Designing an antibody against the carbon storage regulator

The target is the carbon storage regulator from Pseudomonadaceae: MGYLTLSRRPGEKLRLTVAPGANLDDLVRHLTTDGVTIMCGEVSGGRVRLAIHAPAELKVLRAELMEDTSTEV

The starting antibody Fv, numbered sequentially along each chain: VH: QVQLVESGGGVVQPGRSLRLSCAASGFTFSDYNMHWVRQAPGKGLEWVALIRDDGSEKYYSDSVKGRFTISRDNSKNTLYLQLKSLRPDDTAVYYCVGFLVDDDDEIIQHWGQGTLVTVSS VL: DIQMTQSPSSLSASIGDRVTITCRASRHLAPFLNWYQHKPGRAPKLLIYEASKLQAGVPSRFSGSGSGTDFTFTISSLQPEDFATYYCQQDAYNNRAFGGGTKVDIK

Modelled complex:
């Protein structure tokens, strides 16, 4: 239940997706009670540091890693 | 070699002004947000001021707001602190600090060794 | 403005002891809290950033935990070189306030 941190530049994305095997009733309950929190931190060097607190039923990913899959040559 | 070298400290009378400088080398100064942090004798660390990497925004602690001015010259790799209306409780070692979040989302900090400002009659 | 309440202000401990220091913030910091070690005549040294991330080159006996407003710093087994003053600092907001510090003396 800790915060995930990462930084983003203009044009970079985050993706939240349902974790494999997640209990969907738990997901809805956690989203309804706590939600997803994204906090902006330090801004420097063209980057913003983000802290993300999300239910365990969600994965938080850097979207550029998914967009750079081997299916695109 | 990364270096931050503060200068301009000394002994001054209350009510007078002083200008501190911090010369940076060995890193890309213009990528870093820069801070001043001070420590009075026998006291803890106190954050003084922050200036963004491009100089666009400046922030001050309540204890110095209106009296101190932070500035930077990225073409000279130099950070400044103008201290006006000095008081005895401004007596401290003043540290120059650089802060960056790198491409691997890790924190890089560089600290100078400090310059002593003594305000006394 | 953000108030950082650090406790205790001082402590004495023996070599090998577990040392625990706490820091409480007046506003939610998420994980944006740093811990520093400061020894006389030296610049402060960053030990932990983002509440729990160990800075490179820092011994693993140092650790941090917490989020939000309540944070804990721990030395698992105090060594002779660990007597120093320790500070928390928030970097969630532009006013980068430090806690009041904890002086750790060897008994």
């Amino acid at each position: 239940m800790g915060y995930l941190t990462l930084s983003r530049r203009p044009g970079e994305k985050l993706r939240l997706t349902v974790a494999p095997g997640a209990n969907l009733d738990d997901l809805v309950r956690h989203l309804t009670t706590d939600g997803v929190t994204i906090m902006c931190g330090e801004v420097s060097g063209g980057r913003v540091r983000l802290a993300i607190h999300a239910p365990a039923e969600l994965k938080v990913l850097r979207a550029e890693l998914m967009e750079d899959t081997s299916t695109e040559v | 070699q990364v270096q931050l070298v503060e200068s301009g400290g000394g002994v001054v009378q209350p009510g007078r002004s002083l200008r501190l400088s911090c010369a940076a080398s060995g890193f890309t100064f213009s990528d870093y947000n820069m801070h001043w942090v001070r420590q009075a004798p026998g006291k803890g660390l106190e954050w003084v001021a922050l200036i963004r990497d491009d100089g666009s925004e400046k922030y001050y602690s309540d204890s110095v707001k209106g009296r101190f001015t932070i500035s930077r010259d990225n073409s000279k790799n130099t950070l400044y602190l103008q201290l006006k209306s000095l008081r005895p409780d401004d007596t401290a070692v003043y540290y120059c600090v650089g802060f960056l979040v790198d491409d691997d989302d890790e924190i890089i900090q560089h600290w100078g060794q400090g310059t002593l400002v003594t305000v006394s009659s | 403005d953000i108030q950082m309440t650090q406790s205790p202000s001082s402590l004495s401990a023996s070599i090998g002891d577990r040392v625990t220091i706490t820091c409480r913030a007046s506003r939610h910091l998420a994980p944006f809290l740093n811990w520093y070690q400061h020894k006389p005549g030296r610049a402060p040294k960053l030990l932990i950033y983002e509440a729990s991330k160990l800075q490179a080159g820092v011994p693993s006996r140092f650790s941090g935990s917490g989020s939000g407003t309540d944070f804990t710093f721990t030395i698992s087994s105090l060594q002779p070189e660990d007597f120093a003053t320790y500070y928390c600092q928030q970097d969630a907001y532009n006013n980068r306030a430090f806690g009041g510090g904890t002086k750790v003396d060897i008994k």

All structures and outcomes here are computed, with each effect drawn from comparing predicted interfaces rather than from measurement.

1. We begin with heavy-chain I107L + light-chain R96K. Ile107 only grazes the target's Arg49, while Arg96 forms a salt bridge with its Glu42. With these replacements, the binder is predicted to grip about as tightly as its parent, the starting design, which we keep. Leu107 makes no lasting contact and Lys96 preserves the bridge, so either positive side chain seems to serve here.

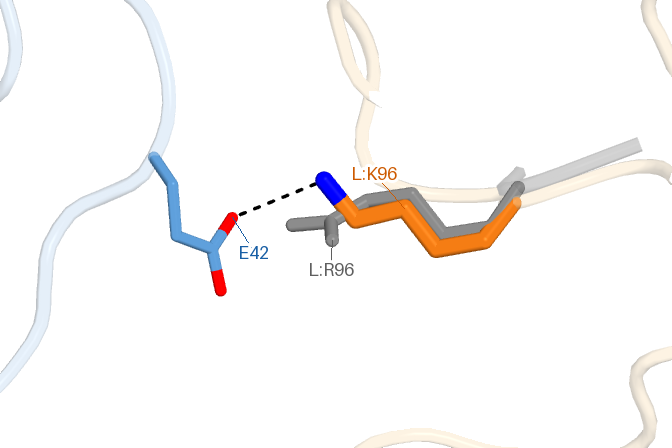
Light-chain R96K beside target Glu42, with the old side chain gray, the new one orange and the target's residues blue. Throughout, dashed lines are the polar contacts of just the one model drawn; the discussion ignores those that don't recur across predictions.

2. Next is heavy-chain V101I + D103E, in CDR-H3. Val101 rests against target Arg49, and Asp103 pairs with target Arg9 and Arg47. This variant performs better in the prediction and becomes the parent. Ile101 keeps Arg49, reaches Glu42 and hydrogen-bonds through its backbone to Arg47, while Glu103 gives up both salt bridges. Heavy-chain Arg52 and Asp105 gain bridges to Glu42 and Arg49, respectively. The loop may sit better overall, but we cannot credit either replacement alone.

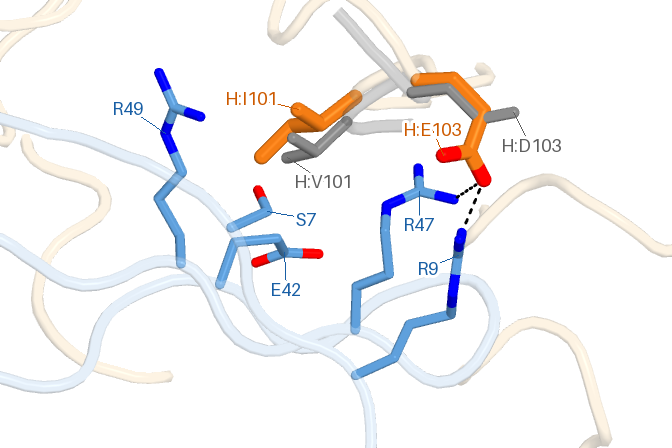
Heavy-chain V101I + D103E with target Ser7, Arg9, Glu42, Arg47 and Arg49.

3. Light-chain A30V changes a CDR-L1 alanine lying against target Tyr3 and Met39. Predicted binding worsens, and the parent stays. Valine touches the same two residues, but the new bridges from heavy-chain Arg52 and Asp105 disappear. Perhaps the branched side chain nudges the target out of position.

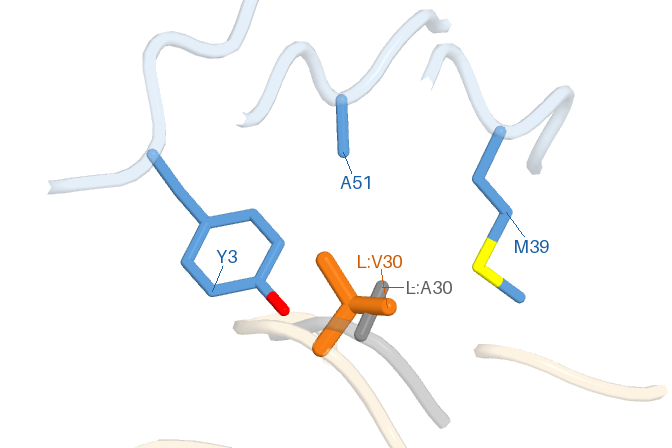
Light-chain A30V with target Tyr3, Met39 and Ala51.

4. One position along, light-chain P31V replaces a proline touching target Tyr3 and Ala51. The modelled affinity probably rises, and this variant becomes the parent. Valine retains only Tyr3, so the contacts don't explain the gain. Removing proline's ring may let the loop settle more comfortably.

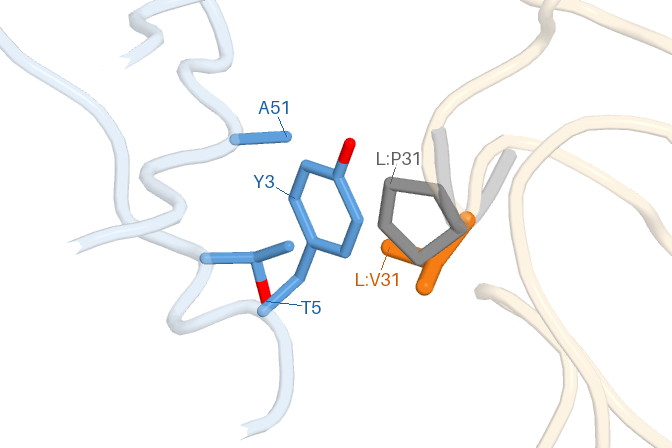
Light-chain P31V with target Tyr3, Thr5 and Ala51.

5. Now take heavy-chain N33D + light-chain A92L. Asn33 hydrogen-bonds to target Glu42 and the backbone of Val43, and Ala92 brushes target Met39 and Cys40. The prediction flags a possible affinity loss, so we keep the parent. Leu92 leans on Met39 and Asp33 bonds to Ser44, but both of the asparagine's bonds are gone. Placing a negative charge beside Glu42 is a plausible cost.

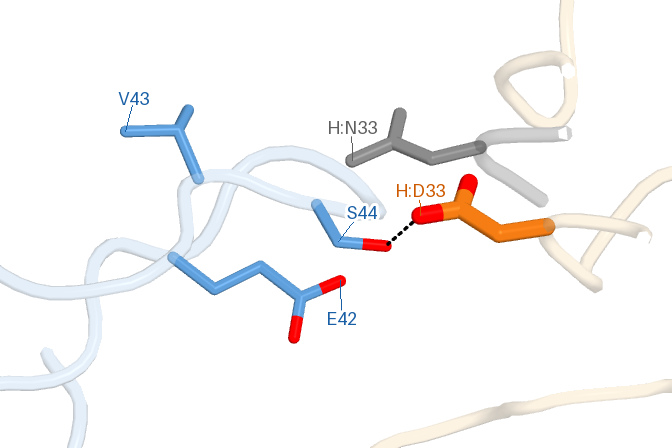
Heavy-chain N33D with target Glu42, Val43 and Ser44.

6. Light-chain F32M replaces a ring that covers target Met39, Gly41, Arg49 and Ala51. With methionine there, the binder is expected to hold more loosely, and the parent stands. Of those four contacts, Gly41 and Ala51 remain. A slim, flexible side chain probably covers these strands less well than a flat ring.

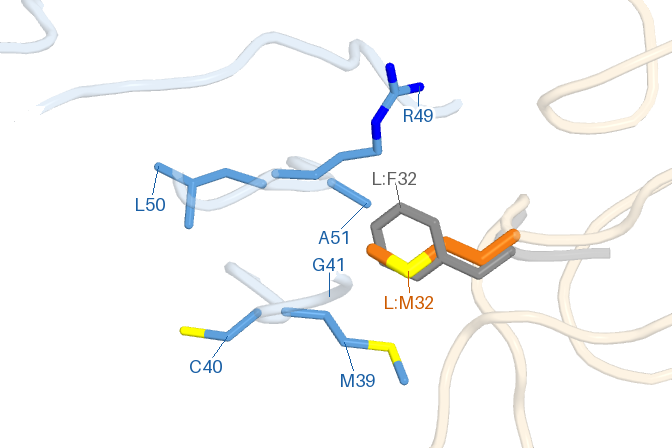
Light-chain F32M with target Met39, Cys40, Gly41, Arg49, Leu50 and Ala51.

7. Heavy-chain L100V + light-chain F32A changes that ring again, along with a leucine that skims target Ser44, Gly45 and Arg47. This variant performs far worse in the prediction and is dropped. Val100 settles against Ser44, but Ala32 makes no stable contact. The vacated patch is the likelier cause, though the replacements come together.

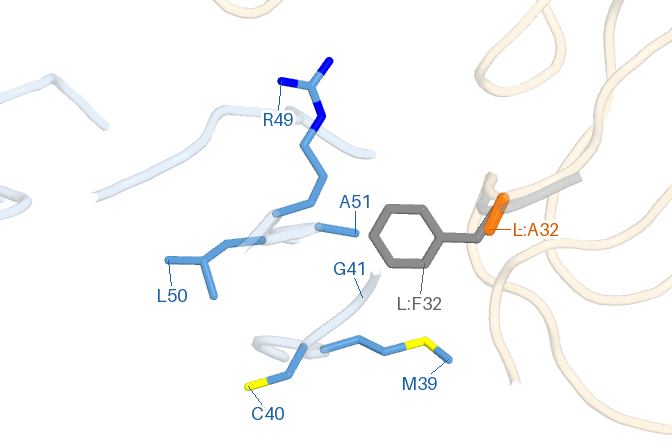
Light-chain F32A with target Met39, Cys40, Gly41, Arg49, Leu50 and Ala51.

8. In light-chain H28F + F32V, we replace a histidine hydrogen-bonded to target Tyr3, plus the same broadly packed ring. Predicted binding worsens sharply, and the parent stays. Phe28 trades the hydrogen bond for packing against Tyr3 and Met39, while Val32 loses steady contact. As with alanine, a short side chain at 32 apparently cannot reach the surface.

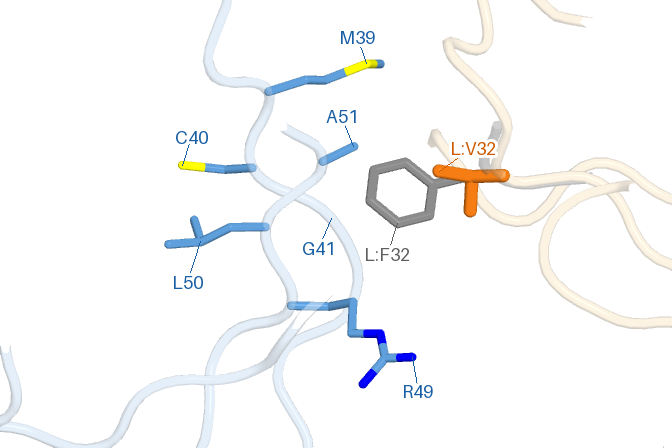
Light-chain F32V with target Met39, Cys40, Gly41, Arg49, Leu50 and Ala51.

9. Consider heavy-chain N33V + I101T. Asn33 bonds to target Glu42 and Val43. Ile101 lies against target Glu42, Ser44 and Arg49, with backbone bonds to Ser44 and Arg47. The computed affinity probably sinks below the parent's, so neither replacement is kept. Val33 touches Glu42 and Ser44, but its side chain cannot hydrogen-bond, and Thr101 retains only the Ser44 bond and Arg49 packing. Lost hydrogen bonds at either site could be responsible.

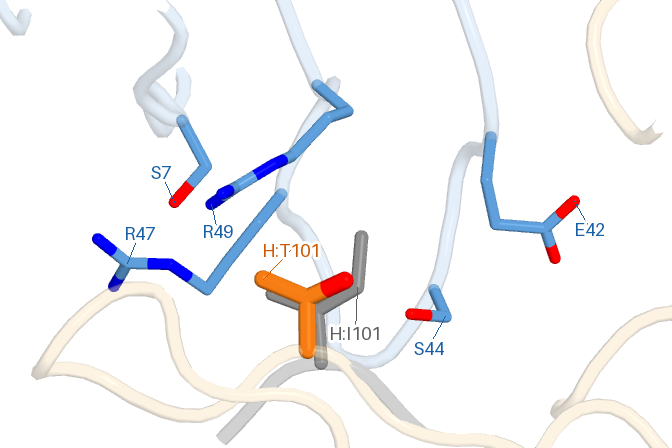
Heavy-chain I101T with target Ser7, Glu42, Ser44, Arg47 and Arg49.

10. Light-chain F32Y + E50Y adds a hydroxyl to the ring over target Met39, Gly41, Arg49 and Ala51. It also replaces a CDR-L2 glutamate that hydrogen-bonds to target Thr5 and pairs with Arg49. The prediction points to a large affinity loss, and we keep the parent. Tyr32 still packs broadly and bonds to the target's Leu50 backbone, but Tyr50 merely rests on Arg49. That arginine loses its bridges to Glu50 and heavy-chain Asp105, gaining one to light-chain Asp91, and Thr5 loses its bonds to Glu50 and light-chain Lys53. This disrupted polar network may matter more than the hydroxyl at 32.

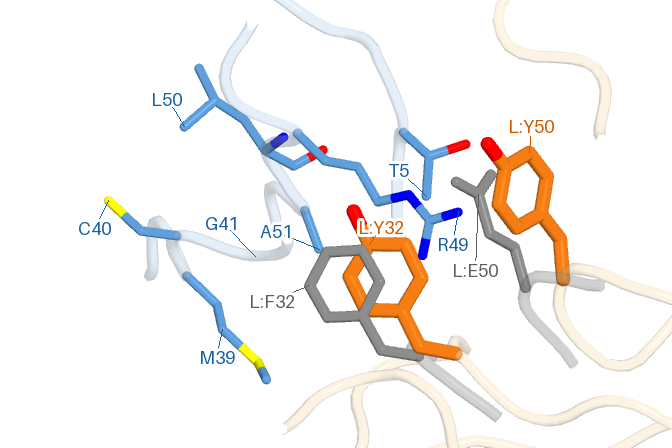
Light-chain F32Y + E50Y with target Thr5, Met39, Cys40, Gly41, Arg49, Leu50 and Ala51.

11. Back in CDR-H3, we have heavy-chain F99R + I101H. Phe99 lies against target Glu42, and Ile101 spans target Glu42, Ser44, Arg47 and Arg49. Once these replacements are made, the binder is predicted to grip more tightly, and this becomes the parent. Arg99 keeps the packing and adds a salt bridge to Glu42, while His101 preserves both backbone bonds and the Arg49 contact. Heavy-chain Asn33 loses its bond to Glu42. Matching that glutamate's charge is an appealing explanation, although histidine may contribute.

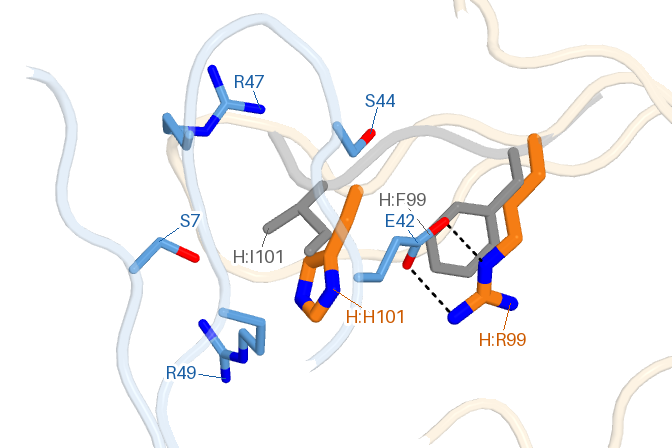
Heavy-chain F99R + I101H with target Ser7, Glu42, Ser44, Arg47 and Arg49.

12. Here is heavy-chain N33D on its own, where Asn33 now bonds only to the backbone of target Val43. The variant performs worse than the parent in the prediction and is set aside. Asp33 loses that bond and sits near Glu42, and heavy-chain His101 lets go of Ser44. This supports the idea that an acid is unwelcome here, even with Arg99 present.

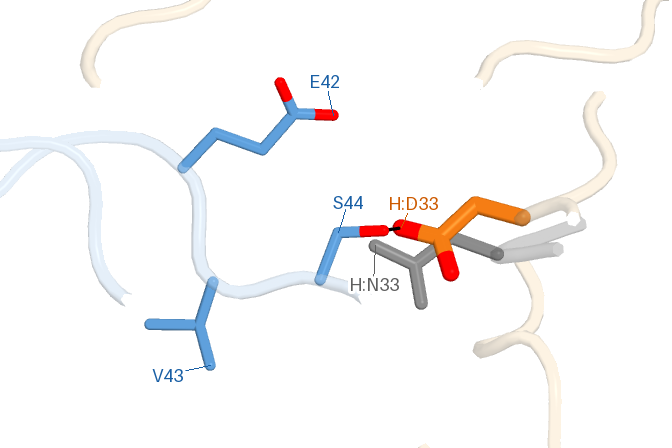
Heavy-chain N33D with target Glu42, Val43 and Ser44.

13. Heavy-chain D31L + light-chain R96M changes two residues that now only brush the target, Asp31 at Gly45 and Arg96 at Glu42. Predicted binding worsens greatly, and the parent stays. Leu31 grazes Ser44 and Gly45, and Met96 has no lasting contact. Such faint contacts don't explain so large a loss, though removing a positive charge near Glu42 may play a part.

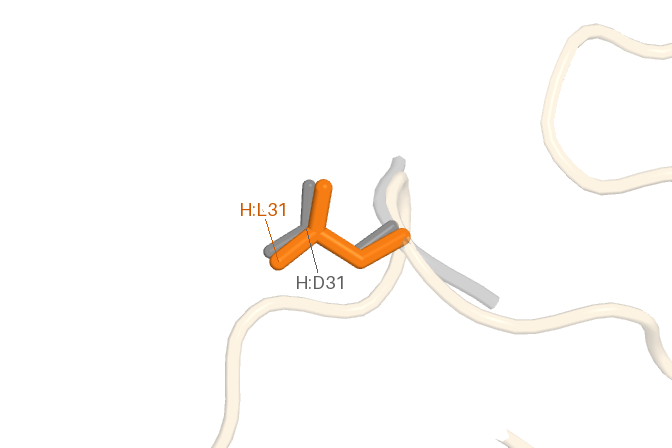
Heavy-chain D31L, with no target residue close enough to be drawn.

14. Next comes heavy-chain E103D + light-chain R96K. Glu103 now pairs with target Arg9 and lies along Arg47, while Arg96 skirts Glu42. The modelled affinity probably falls, so we keep the parent. Asp103 bridges both arginines and Lys96 remains marginal, but heavy-chain His101 loses target Ser44 and light-chain Phe32 loses target Met39 and Leu50. An extra salt bridge may not repay a poorer fit elsewhere.

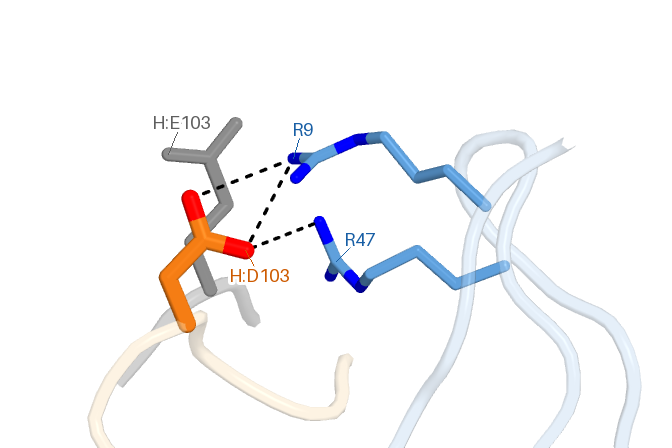
Heavy-chain E103D with target Arg9 and Arg47.

15. Heavy-chain R99V + light-chain R96K replaces the arginine bridging target Glu42 and the one just brushing it. The prediction flags a possible loss of affinity, and the parent stands. Val99 only grazes Ser44, and His101 comes off Arg49. Lys96 and heavy-chain Arg52 both take up bridges to Glu42, which suggests that charge supplied from elsewhere may not substitute for Arg99.

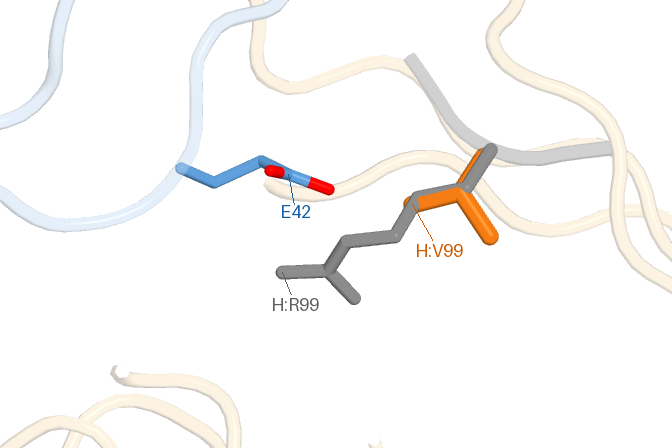
Heavy-chain R99V with target Glu42.

16. Light-chain V31P + N94G restores proline where valine touches target Tyr3, and replaces an asparagine with no regular target contact. The binder is expected to hold more loosely, so the parent stays. Pro31 regains Ala51 and Gly94 stays clear, but light-chain His28 loses its bond to Tyr3. This agrees with the earlier preference for valine, although the glycine could share the blame.

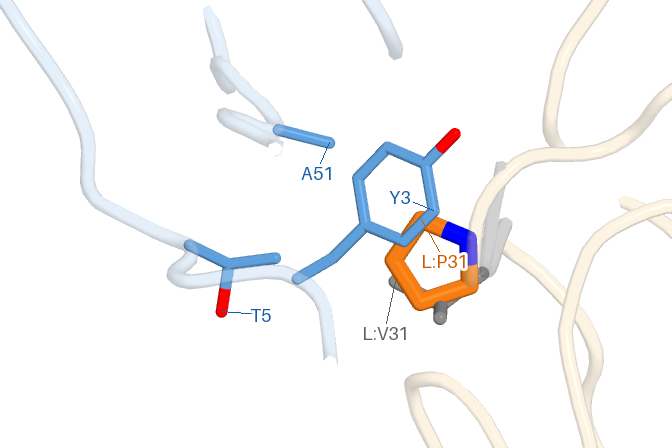
Light-chain V31P with target Tyr3, Thr5 and Ala51.

17. In heavy-chain L100P + light-chain L29Y, Leu100 starts out skimming target Ser44, Gly45 and Arg47, and Leu29 skimming target Met39. This variant performs far worse in the prediction and is dropped. Pro100 loses contact and Tyr29 adds none, while heavy-chain Arg99 and His101 stop packing against Glu42 and Arg49. Proline may distort CDR-H3 between them, or tyrosine may disturb CDR-L1.

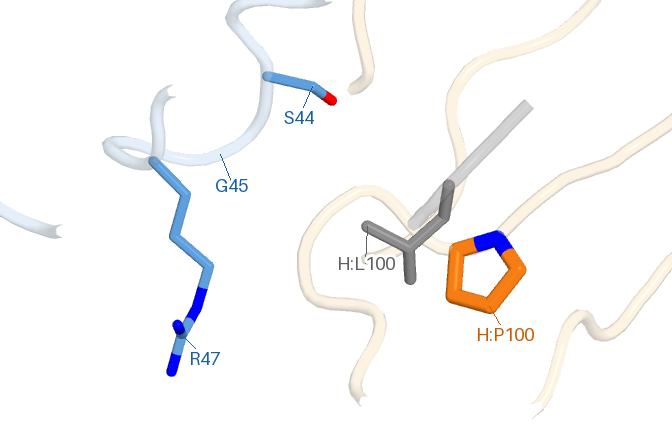
Heavy-chain L100P with target Ser44, Gly45 and Arg47.

The best design is variant 11, carrying heavy-chain F99R + V101H + D103E and light-chain P31V. It has a confidently modelled interface and is predicted to bind far better than the start: VH: QVQLVESGGGVVQPGRSLRLSCAASGFTFSDYNMHWVRQAPGKGLEWVALIRDDGSEKYYSDSVKGRFTISRDNSKNTLYLQLKSLRPDDTAVYYCVGRLHDEDDEIIQHWGQGTLVTVSS VL: DIQMTQSPSSLSASIGDRVTITCRASRHLAVFLNWYQHKPGRAPKLLIYEASKLQAGVPSRFSGSGSGTDFTFTISSLQPEDFATYYCQQDAYNNRAFGGGTKVDIK

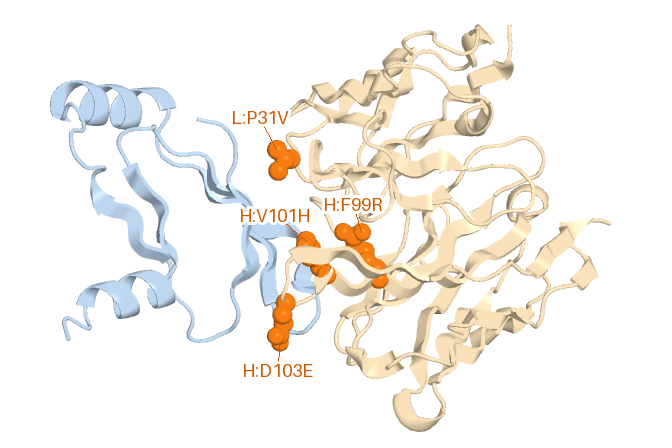
The final complex, with the target pale blue, the binder pale orange and the side chains that differ from the start as orange spheres.

So what does this target want? The predictions favor a flat ring at light-chain 32, covering target Met39, Gly41, Arg49 and Ala51. Nearby, they favor a small alanine at light-chain 30 and valine over proline at 31, both against target Tyr3.

They also favor matched charges: heavy-chain Arg99 for target Glu42, light-chain Glu50 and heavy-chain Asp105 for target Arg49, and heavy-chain Glu103 for target Arg9. Neutral heavy-chain Asn33 and the backbone of His101 add hydrogen bonds to target Val43, Ser44 and Arg47. Several of these preferences come from paired replacements or from contacts alone, so they are less certain.

The predictions argue against shrinking light-chain 32, putting an acid at heavy-chain 33, or breaking the polar network around target Thr5 and Arg49. They also suggest caution with residues that hardly touch the target, since two pairs of such replacements bring some of the largest computed losses.